Designing a nanobody against the RNA-binding protein Aflv_0099

Target, Aflv_0099 from Bacillota: MSYEKVAQAKQIVVGTKQTVRALKDGNVKEVVVAEDADVAVIEKVVKAANDRNVPILKVDSTKKLGKACGIDVGAAAVAIIR

Starting nanobody, numbered sequentially along the chain: EVQLVESGGRLVRTGGSLRLSCAASGFTFSIRMMGWFRQAPGKEREVVAAIYNKSGIMWHADFVKGRFTISRDNAKNTVYLQMNSLKPEDTAVYYCAARAPLGSGLLNLYWGQGTQVTVSS

Predicted starting complex, target first:
């Protein structure tokens, strides 16, 4: 479900640092985080999204999330851009 | 100018086969992934299959597994969807899509115009 939303999103930003930067820029519709990622890694994303009232969607696998983004590596966080 | 051009959609009988192709041109940045989506009348667009540029790893949706196969030309400018054992429920517009960088850290999803596949009883 959430993987399909990422796969079809017109514009995305992939990665923890890049997602936090996009949240600060204010153009993020939703954030997707992978539950099997290191808590310390995703905690920054979760805080930044909550501070800005941006919905957070959780998925179970960094490997699957990376595939949904169209990359050959895992992804811990993805920003779906407005 | 970025273009994705699908071809090969037509009317086929149940149980038949069809091969779709998609040619990509005009991309400034390397394409990361190409894939096929479909949209049946009154339904949401759904992913059918994808192929990742660097690894060549292929992915297929469960509803087409064993029947459809994505592949690409070695030159990486063209992807194909081989469709076997076609069913009426496979009737849809099939769209080629590509995920590629746009710049500034963005990954954009580009779409073709679609090609109609109709599977008759």

All structures and outcomes here are predictions from a structural model, plausible but untested by experiment.

1. Problem: What happens when the starting binder takes M33E in CDR1, Y52T in CDR2, and L107D and L109Y in CDR3? Solution: Predicted affinity falls sharply, and no reliable pose emerges. Originally, binder M33 and Y52 rest against the target surface around G70, L107 against target I12, and L109 against target Q8 and K10. Putting charges at nonpolar contacts may be costly, but no single change can be blamed.

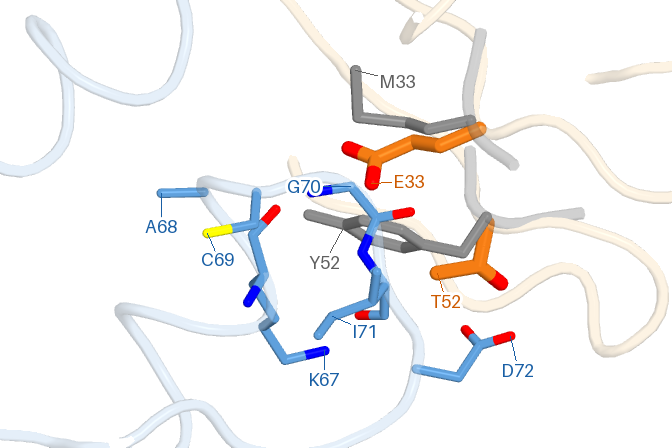
Y52T and M33E laid onto the earlier pose near target K67 to D72, with old side chains gray, new ones orange and target residues blue. In every panel, a dashed line is a polar contact in that particular model; the text counts only contacts that most of the models share.

2. Problem: How does the starting binder fare with N53P and K54R in CDR2, plus R99K and N108Q in CDR3? Solution: The calculation strongly disfavors this variant and cannot place it reliably. Of the replaced residues, only R99 is closely engaged, hydrogen bonding to the backbone of target V6, A7 and A9. Lysine probably cannot reproduce that network, though the other changes may also matter.

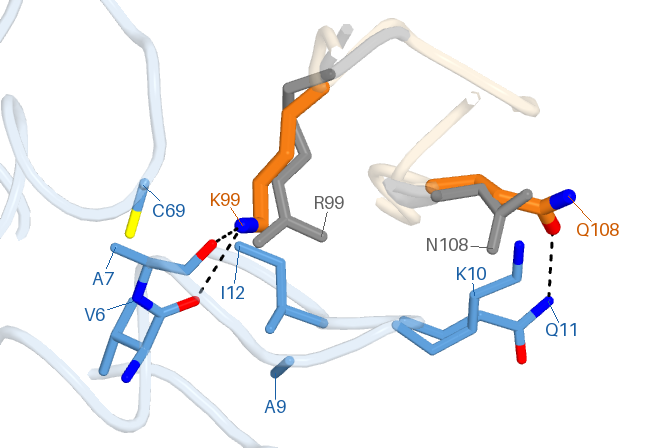
R99K and N108Q near target V6, A7, A9, K10 and Q11.

3. Problem: What does S55G alone do in CDR2? Solution: The variant is predicted to bind much worse. Binder S55 hydrogen bonds to target D72 through both backbone and side chain, whereas glycine keeps no lasting contact. The losses spread: binder R45 lets go of target Q8, and binder Y52 loses its bond to target K67 and its packing against G70.

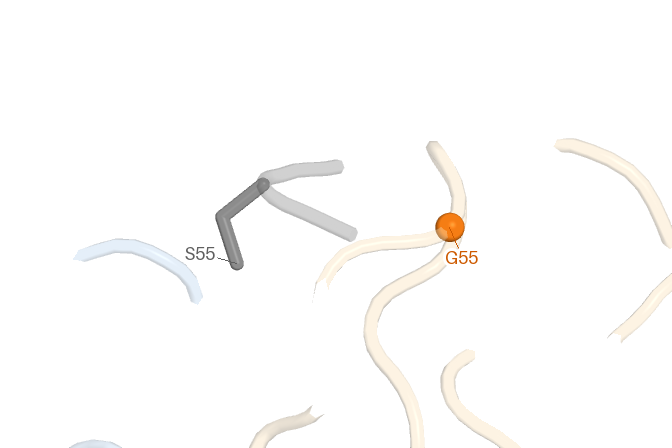
S55G, with the old binder laid onto the new pose and no target residue near enough to draw.

4. Problem: What about L109Y by itself in CDR3? Solution: It is predicted to be severely damaging. Binder L109 lies against target Q8 and K10 and pairs its backbone with that of K10. A larger ring may not fit there, but the variant has no dependable pose to confirm this.

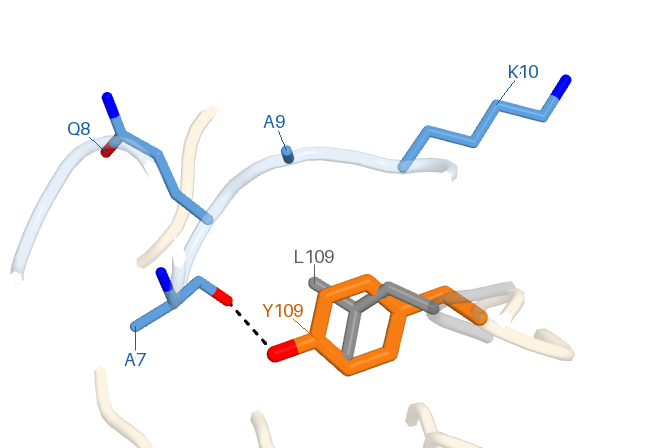
L109Y beside target A7, Q8, A9 and K10.

5. Problem: How does the neighboring change N108W fare? Solution: Predicted affinity drops steeply, so the starting design remains the current lead. Binder N108 only grazes target K10 and Q11, yet with tryptophan the complex no longer settles into a clear arrangement. A lightly engaged position may still lack room for bulk.

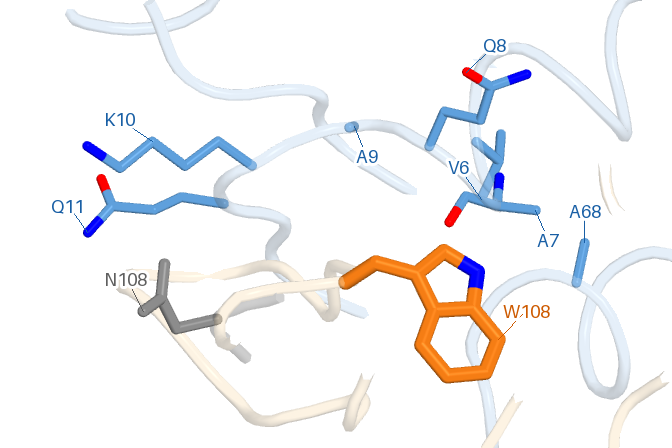
N108W laid onto the earlier pose, near target V6 to Q11 and A68.

6. Problem: What follows from L107Y in CDR3? Solution: Predicted affinity rises, and this variant becomes the current lead. Tyrosine keeps leucine's backbone pairing and packing with target I12, and also reaches target V14 and I71. Binder G105 gains a backbone hydrogen bond with target V14. The ring seems to cover this hydrophobic patch more fully, steadying the loop along the target strand.

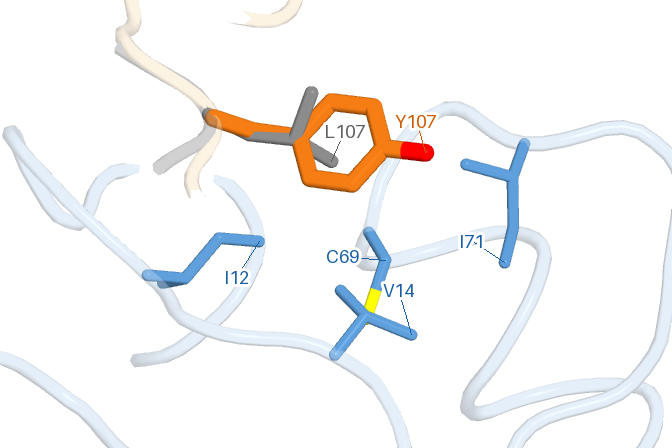
L107Y among target I12, V14, C69 and I71.

7. Problem: With Y107 in place, what does N108Q do? Solution: It is predicted to be beneficial and joins the current lead. Where asparagine merely brushed the target, glutamine lies against target Q11 and hydrogen bonds to it. One extra methylene probably brings the amide within reach.

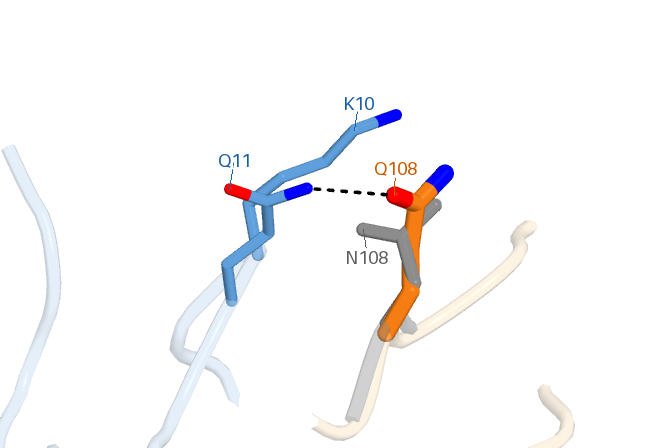
N108Q beside target K10 and Q11.

8. Problem: What is the effect of R32S in CDR1? Solution: The variant is predicted to bind worse. Binder R32 only skims target G70 and D72, and serine makes no steady contact. However, the current lead's links from binder K54 to target D72, and from binder R99 to target C69 and G70, weaken or disappear. R32 may therefore support the interface indirectly.

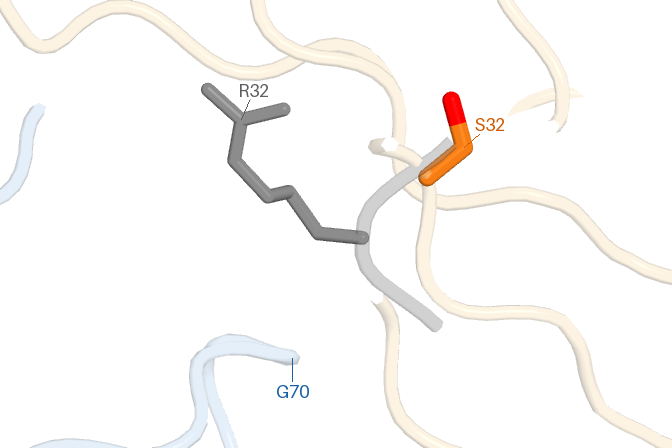
R32S near target G70.

9. Problem: How does S104I in CDR3 compare? Solution: It is predicted to be neutral and is not kept. Serine and isoleucine alike hardly reach target Q18, so the added hydrophobic surface apparently finds little to cover.

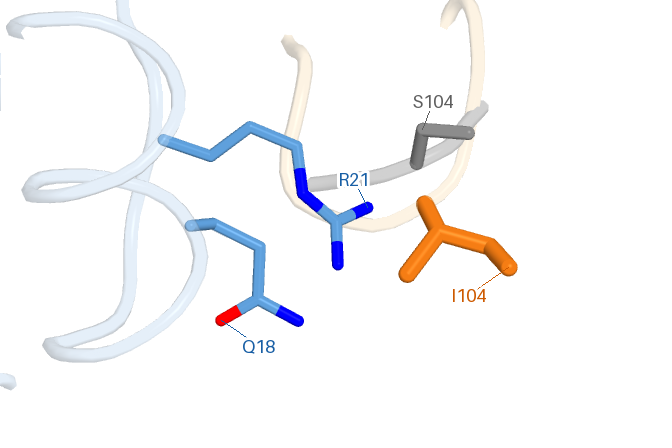
S104I near target Q18 and R21.

10. Problem: What comes of combining Y52F and I57S in CDR2 with S104P and Q108E in CDR3? Solution: Predicted affinity is about level, and the current lead stays. Binder E108 adds a salt bridge to target K10. Binder F52 gains packing against target I71 and D72 but, lacking a hydroxyl, loses the bond to the K67 backbone. Binder positions 57 and 104 remain peripheral, while K54 loses its bond to target D72. Gains and losses may cancel.

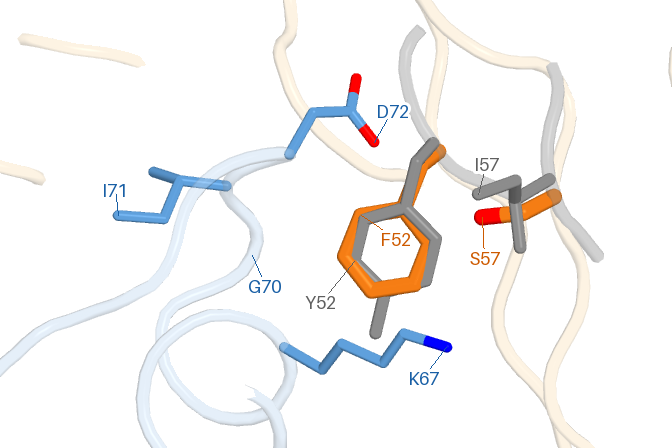
Y52F and I57S near target K67, G70, I71 and D72.

11. Problem: What does S55G do now that the binder carries Y107 and Q108? Solution: The calculation disfavors it again, though less heavily. Position 55 loses its hydrogen bonds to target D72, as does the backbone of binder K54. The serine hydroxyl likely holds this turn against the carboxylate.

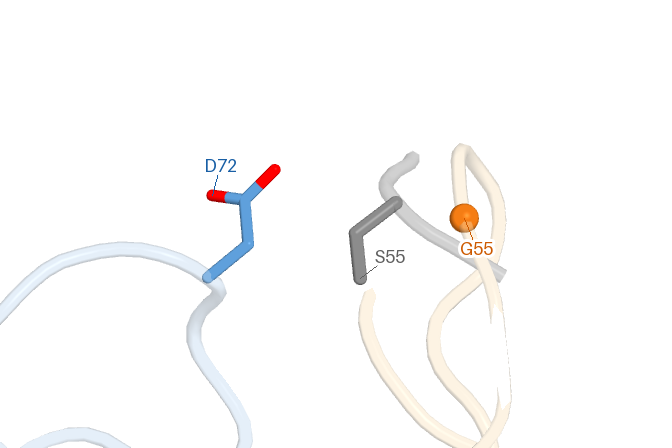
S55G beside target D72.

12. Problem: How does the binder respond to L106M in CDR3? Solution: The change is predicted to be tolerated, with no clear gain, and is left behind. Leucine lightly touches target Q11, I12, V13 and I81, while methionine settles against V13. That contact seems to add little.

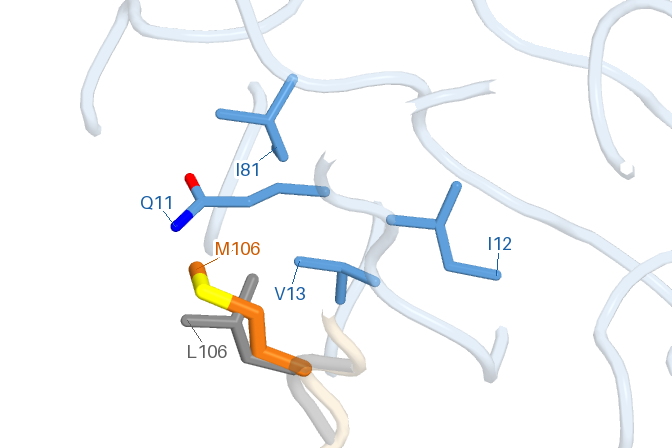
L106M near target Q11, I12, V13 and I81.

13. Problem: What results from Y52S and S55N in CDR2 together with S104Y and G105F in CDR3? Solution: The set is predicted to be highly deleterious. Binder S52 gives up tyrosine's hold on target K67 and G70, and N55 loses the bonds to target D72. Binder F105 keeps its backbone bond with target V14 and adds packing against target Q18, which binder Y104 scarcely meets. The CDR2 losses probably outweigh that addition.

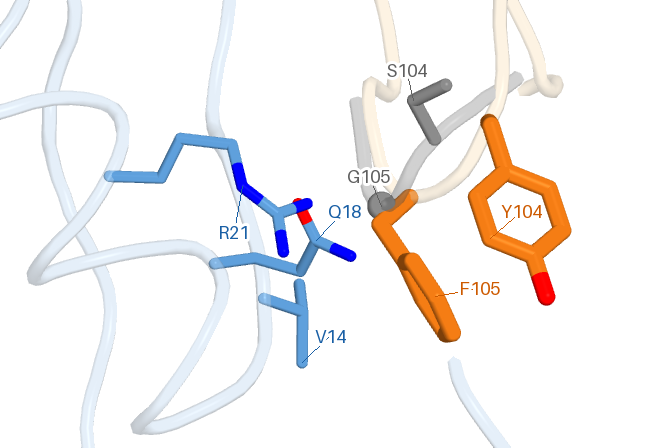
G105F and S104Y near target V14, Q18 and R21.

14. Problem: What happens with Y107N in CDR3? Solution: Predicted affinity falls. Asparagine preserves the backbone pairing with target I12 but loses the packing against target I12, V14 and I71. Binder G105 releases target V14, and binder R99 releases target C69 and G70, suggesting that the ring also organizes its neighbors.

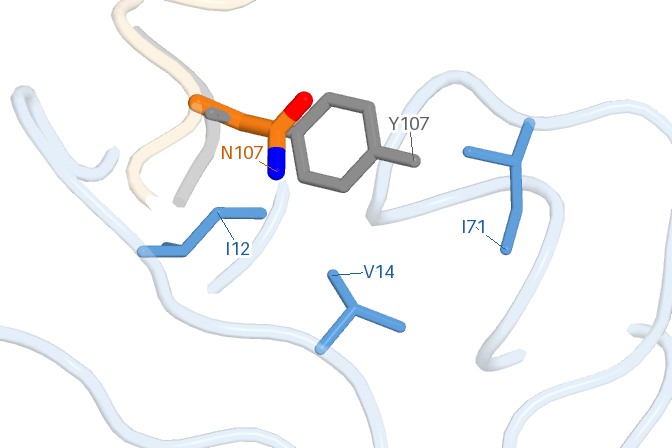
Y107N beside target I12, V14 and I71.

15. Problem: And Y107V, a hydrophobic option at the same position? Solution: This variant is predicted to bind far worse than the current lead. Valine also keeps only the backbone pairing with target I12, and binder V47, R99 and G105 each lose a bond to the target. Hydrophobicity without reach appears insufficient, although the contacts do not clearly explain why the drop exceeds asparagine's.

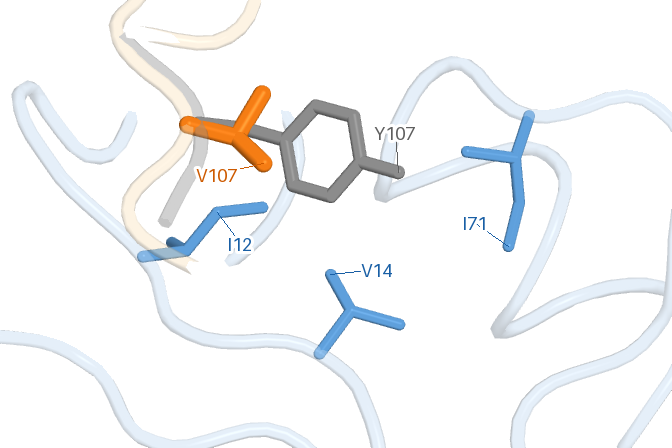
Y107V beside target I12, V14 and I71.

16. Problem: How do N53L in CDR2 and G105E, Y107M and L109D in CDR3 act together? Solution: They are strongly disfavored by the calculation, which yields no trustworthy pose. The binder loses the Y107 ring, and a charge replaces the leucine lying against target Q8, A9 and K10. Either could hurt, as could the other changes.

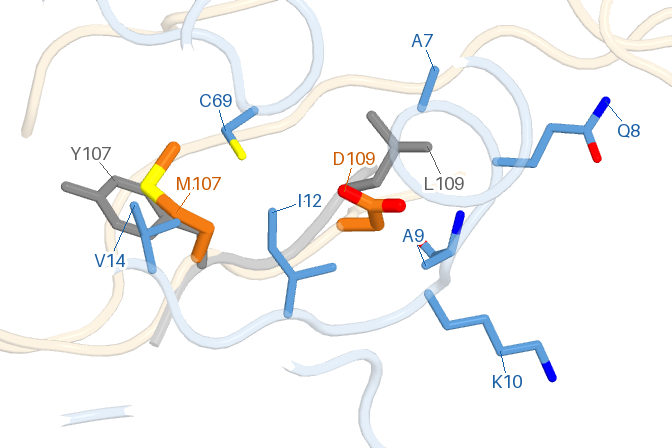
Y107M and L109D near target Q8, K10, I12 and V14.

17. Problem: What about K54Y and S55N in CDR2 with R99H and S104Y in CDR3? Solution: Predicted affinity plunges, and the binding geometry is uncertain. In the current lead, binder K54 and S55 hold target D72, while R99 bonds to the backbone of target V6, A7, A9 and C69. Histidine is probably too short for that role, but its effect is not isolated.

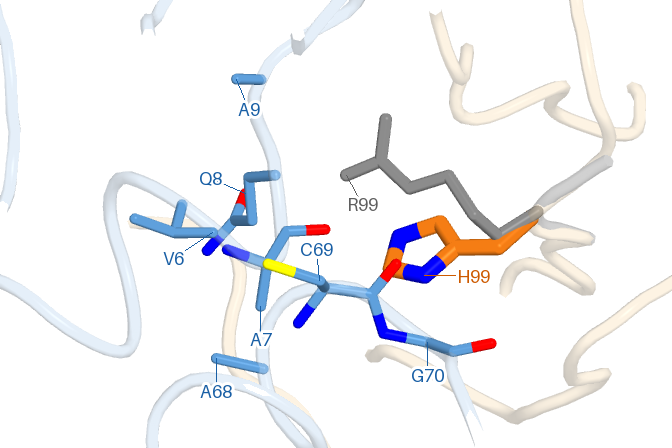
R99H laid onto the earlier pose, near target V6 to A9 and A68 to G70.

18. Problem: What do M33A in CDR1, K54R and I57S in CDR2, and S104P in CDR3 produce? Solution: The combination is predicted to be advantageous and becomes the current lead. Binder S57 hydrogen bonds to target K67, which isoleucine hardly reached. Binder A33 still meets target G70, R54 retains the backbone bond to target D72, and P104 stays marginal. Some packing is lost at binder positions 54 and 108. The new bond may help, but I57S also appears in the neutral variant 10, so credit belongs to the set.

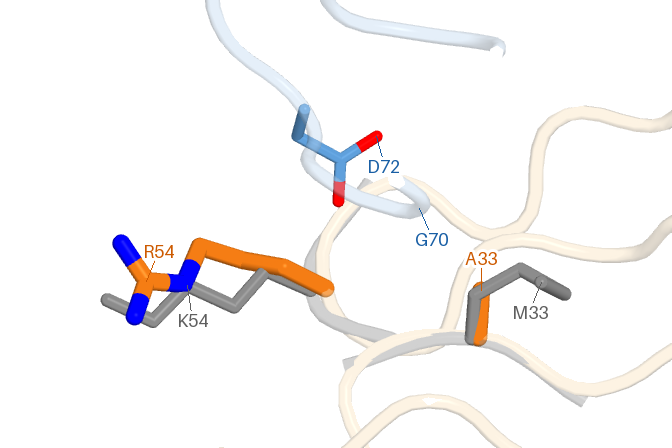
K54R and M33A near target G70 and D72.

19. Problem: What does Q108E alone do to the current lead? Solution: Predicted affinity is essentially unchanged, so glutamine stays. Glutamate keeps the hydrogen bond to target Q11, packs against target K10 and Q11, and forms a salt bridge with K10. The cost of stripping water from the charges may offset their attraction.

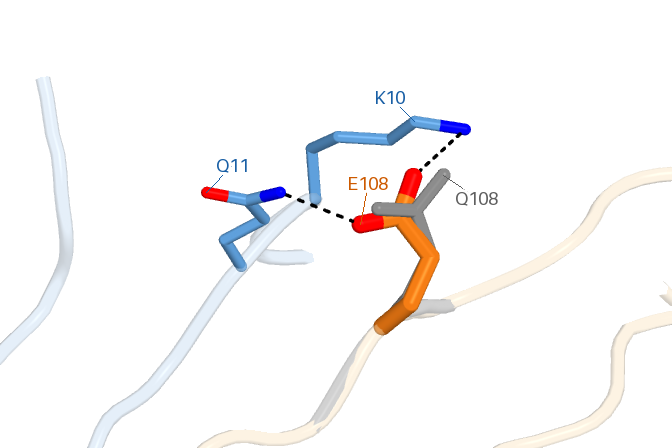
Q108E beside target K10 and Q11.

The best design overall is variant 18, carrying M33A, K54R, I57S, S104P, L107Y and N108Q. It has a confidently modelled interface and is predicted to bind far better than the start.

Final sequence: EVQLVESGGRLVRTGGSLRLSCAASGFTFSIRAMGWFRQAPGKEREVVAAIYNRSGSMWHADFVKGRFTISRDNAKNTVYLQMNSLKPEDTAVYYCAARAPLGPGLYQLYWGQGTQVTVSS

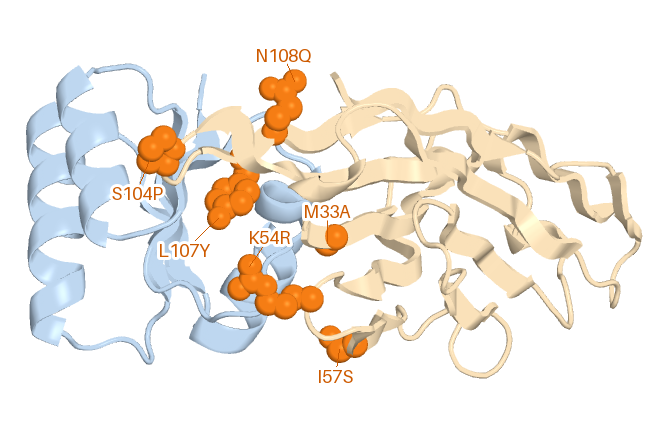
The whole final complex, with the target pale blue, the binder pale orange and side chains that differ from the start as orange spheres.

Against this target, the predictions favor a CDR3 whose backbone at positions 105, 107 and 109 pairs with target V14, I12 and K10. They favor tyrosine at binder 107 to cover target I12, V14 and I71, glutamine or glutamate at 108 to reach target Q11, and leucine at 109. Binder R99 appears worth keeping for its bonds to the target backbone, though it is never changed alone.

In CDR2, the predictions favor serine at 55 facing target D72 and, less certainly, an aromatic ring at 52 against target K67 and G70. Binder framework residues F37, R45 and V47 complete the modelled interface along the target helix bearing E4 and Q8. Binder positions 104 and 106 seem to allow some variety. The calculation argues against bulky aromatics at binder 108 or 109, small side chains at 107, glycine at 55 and trimming R32 to serine.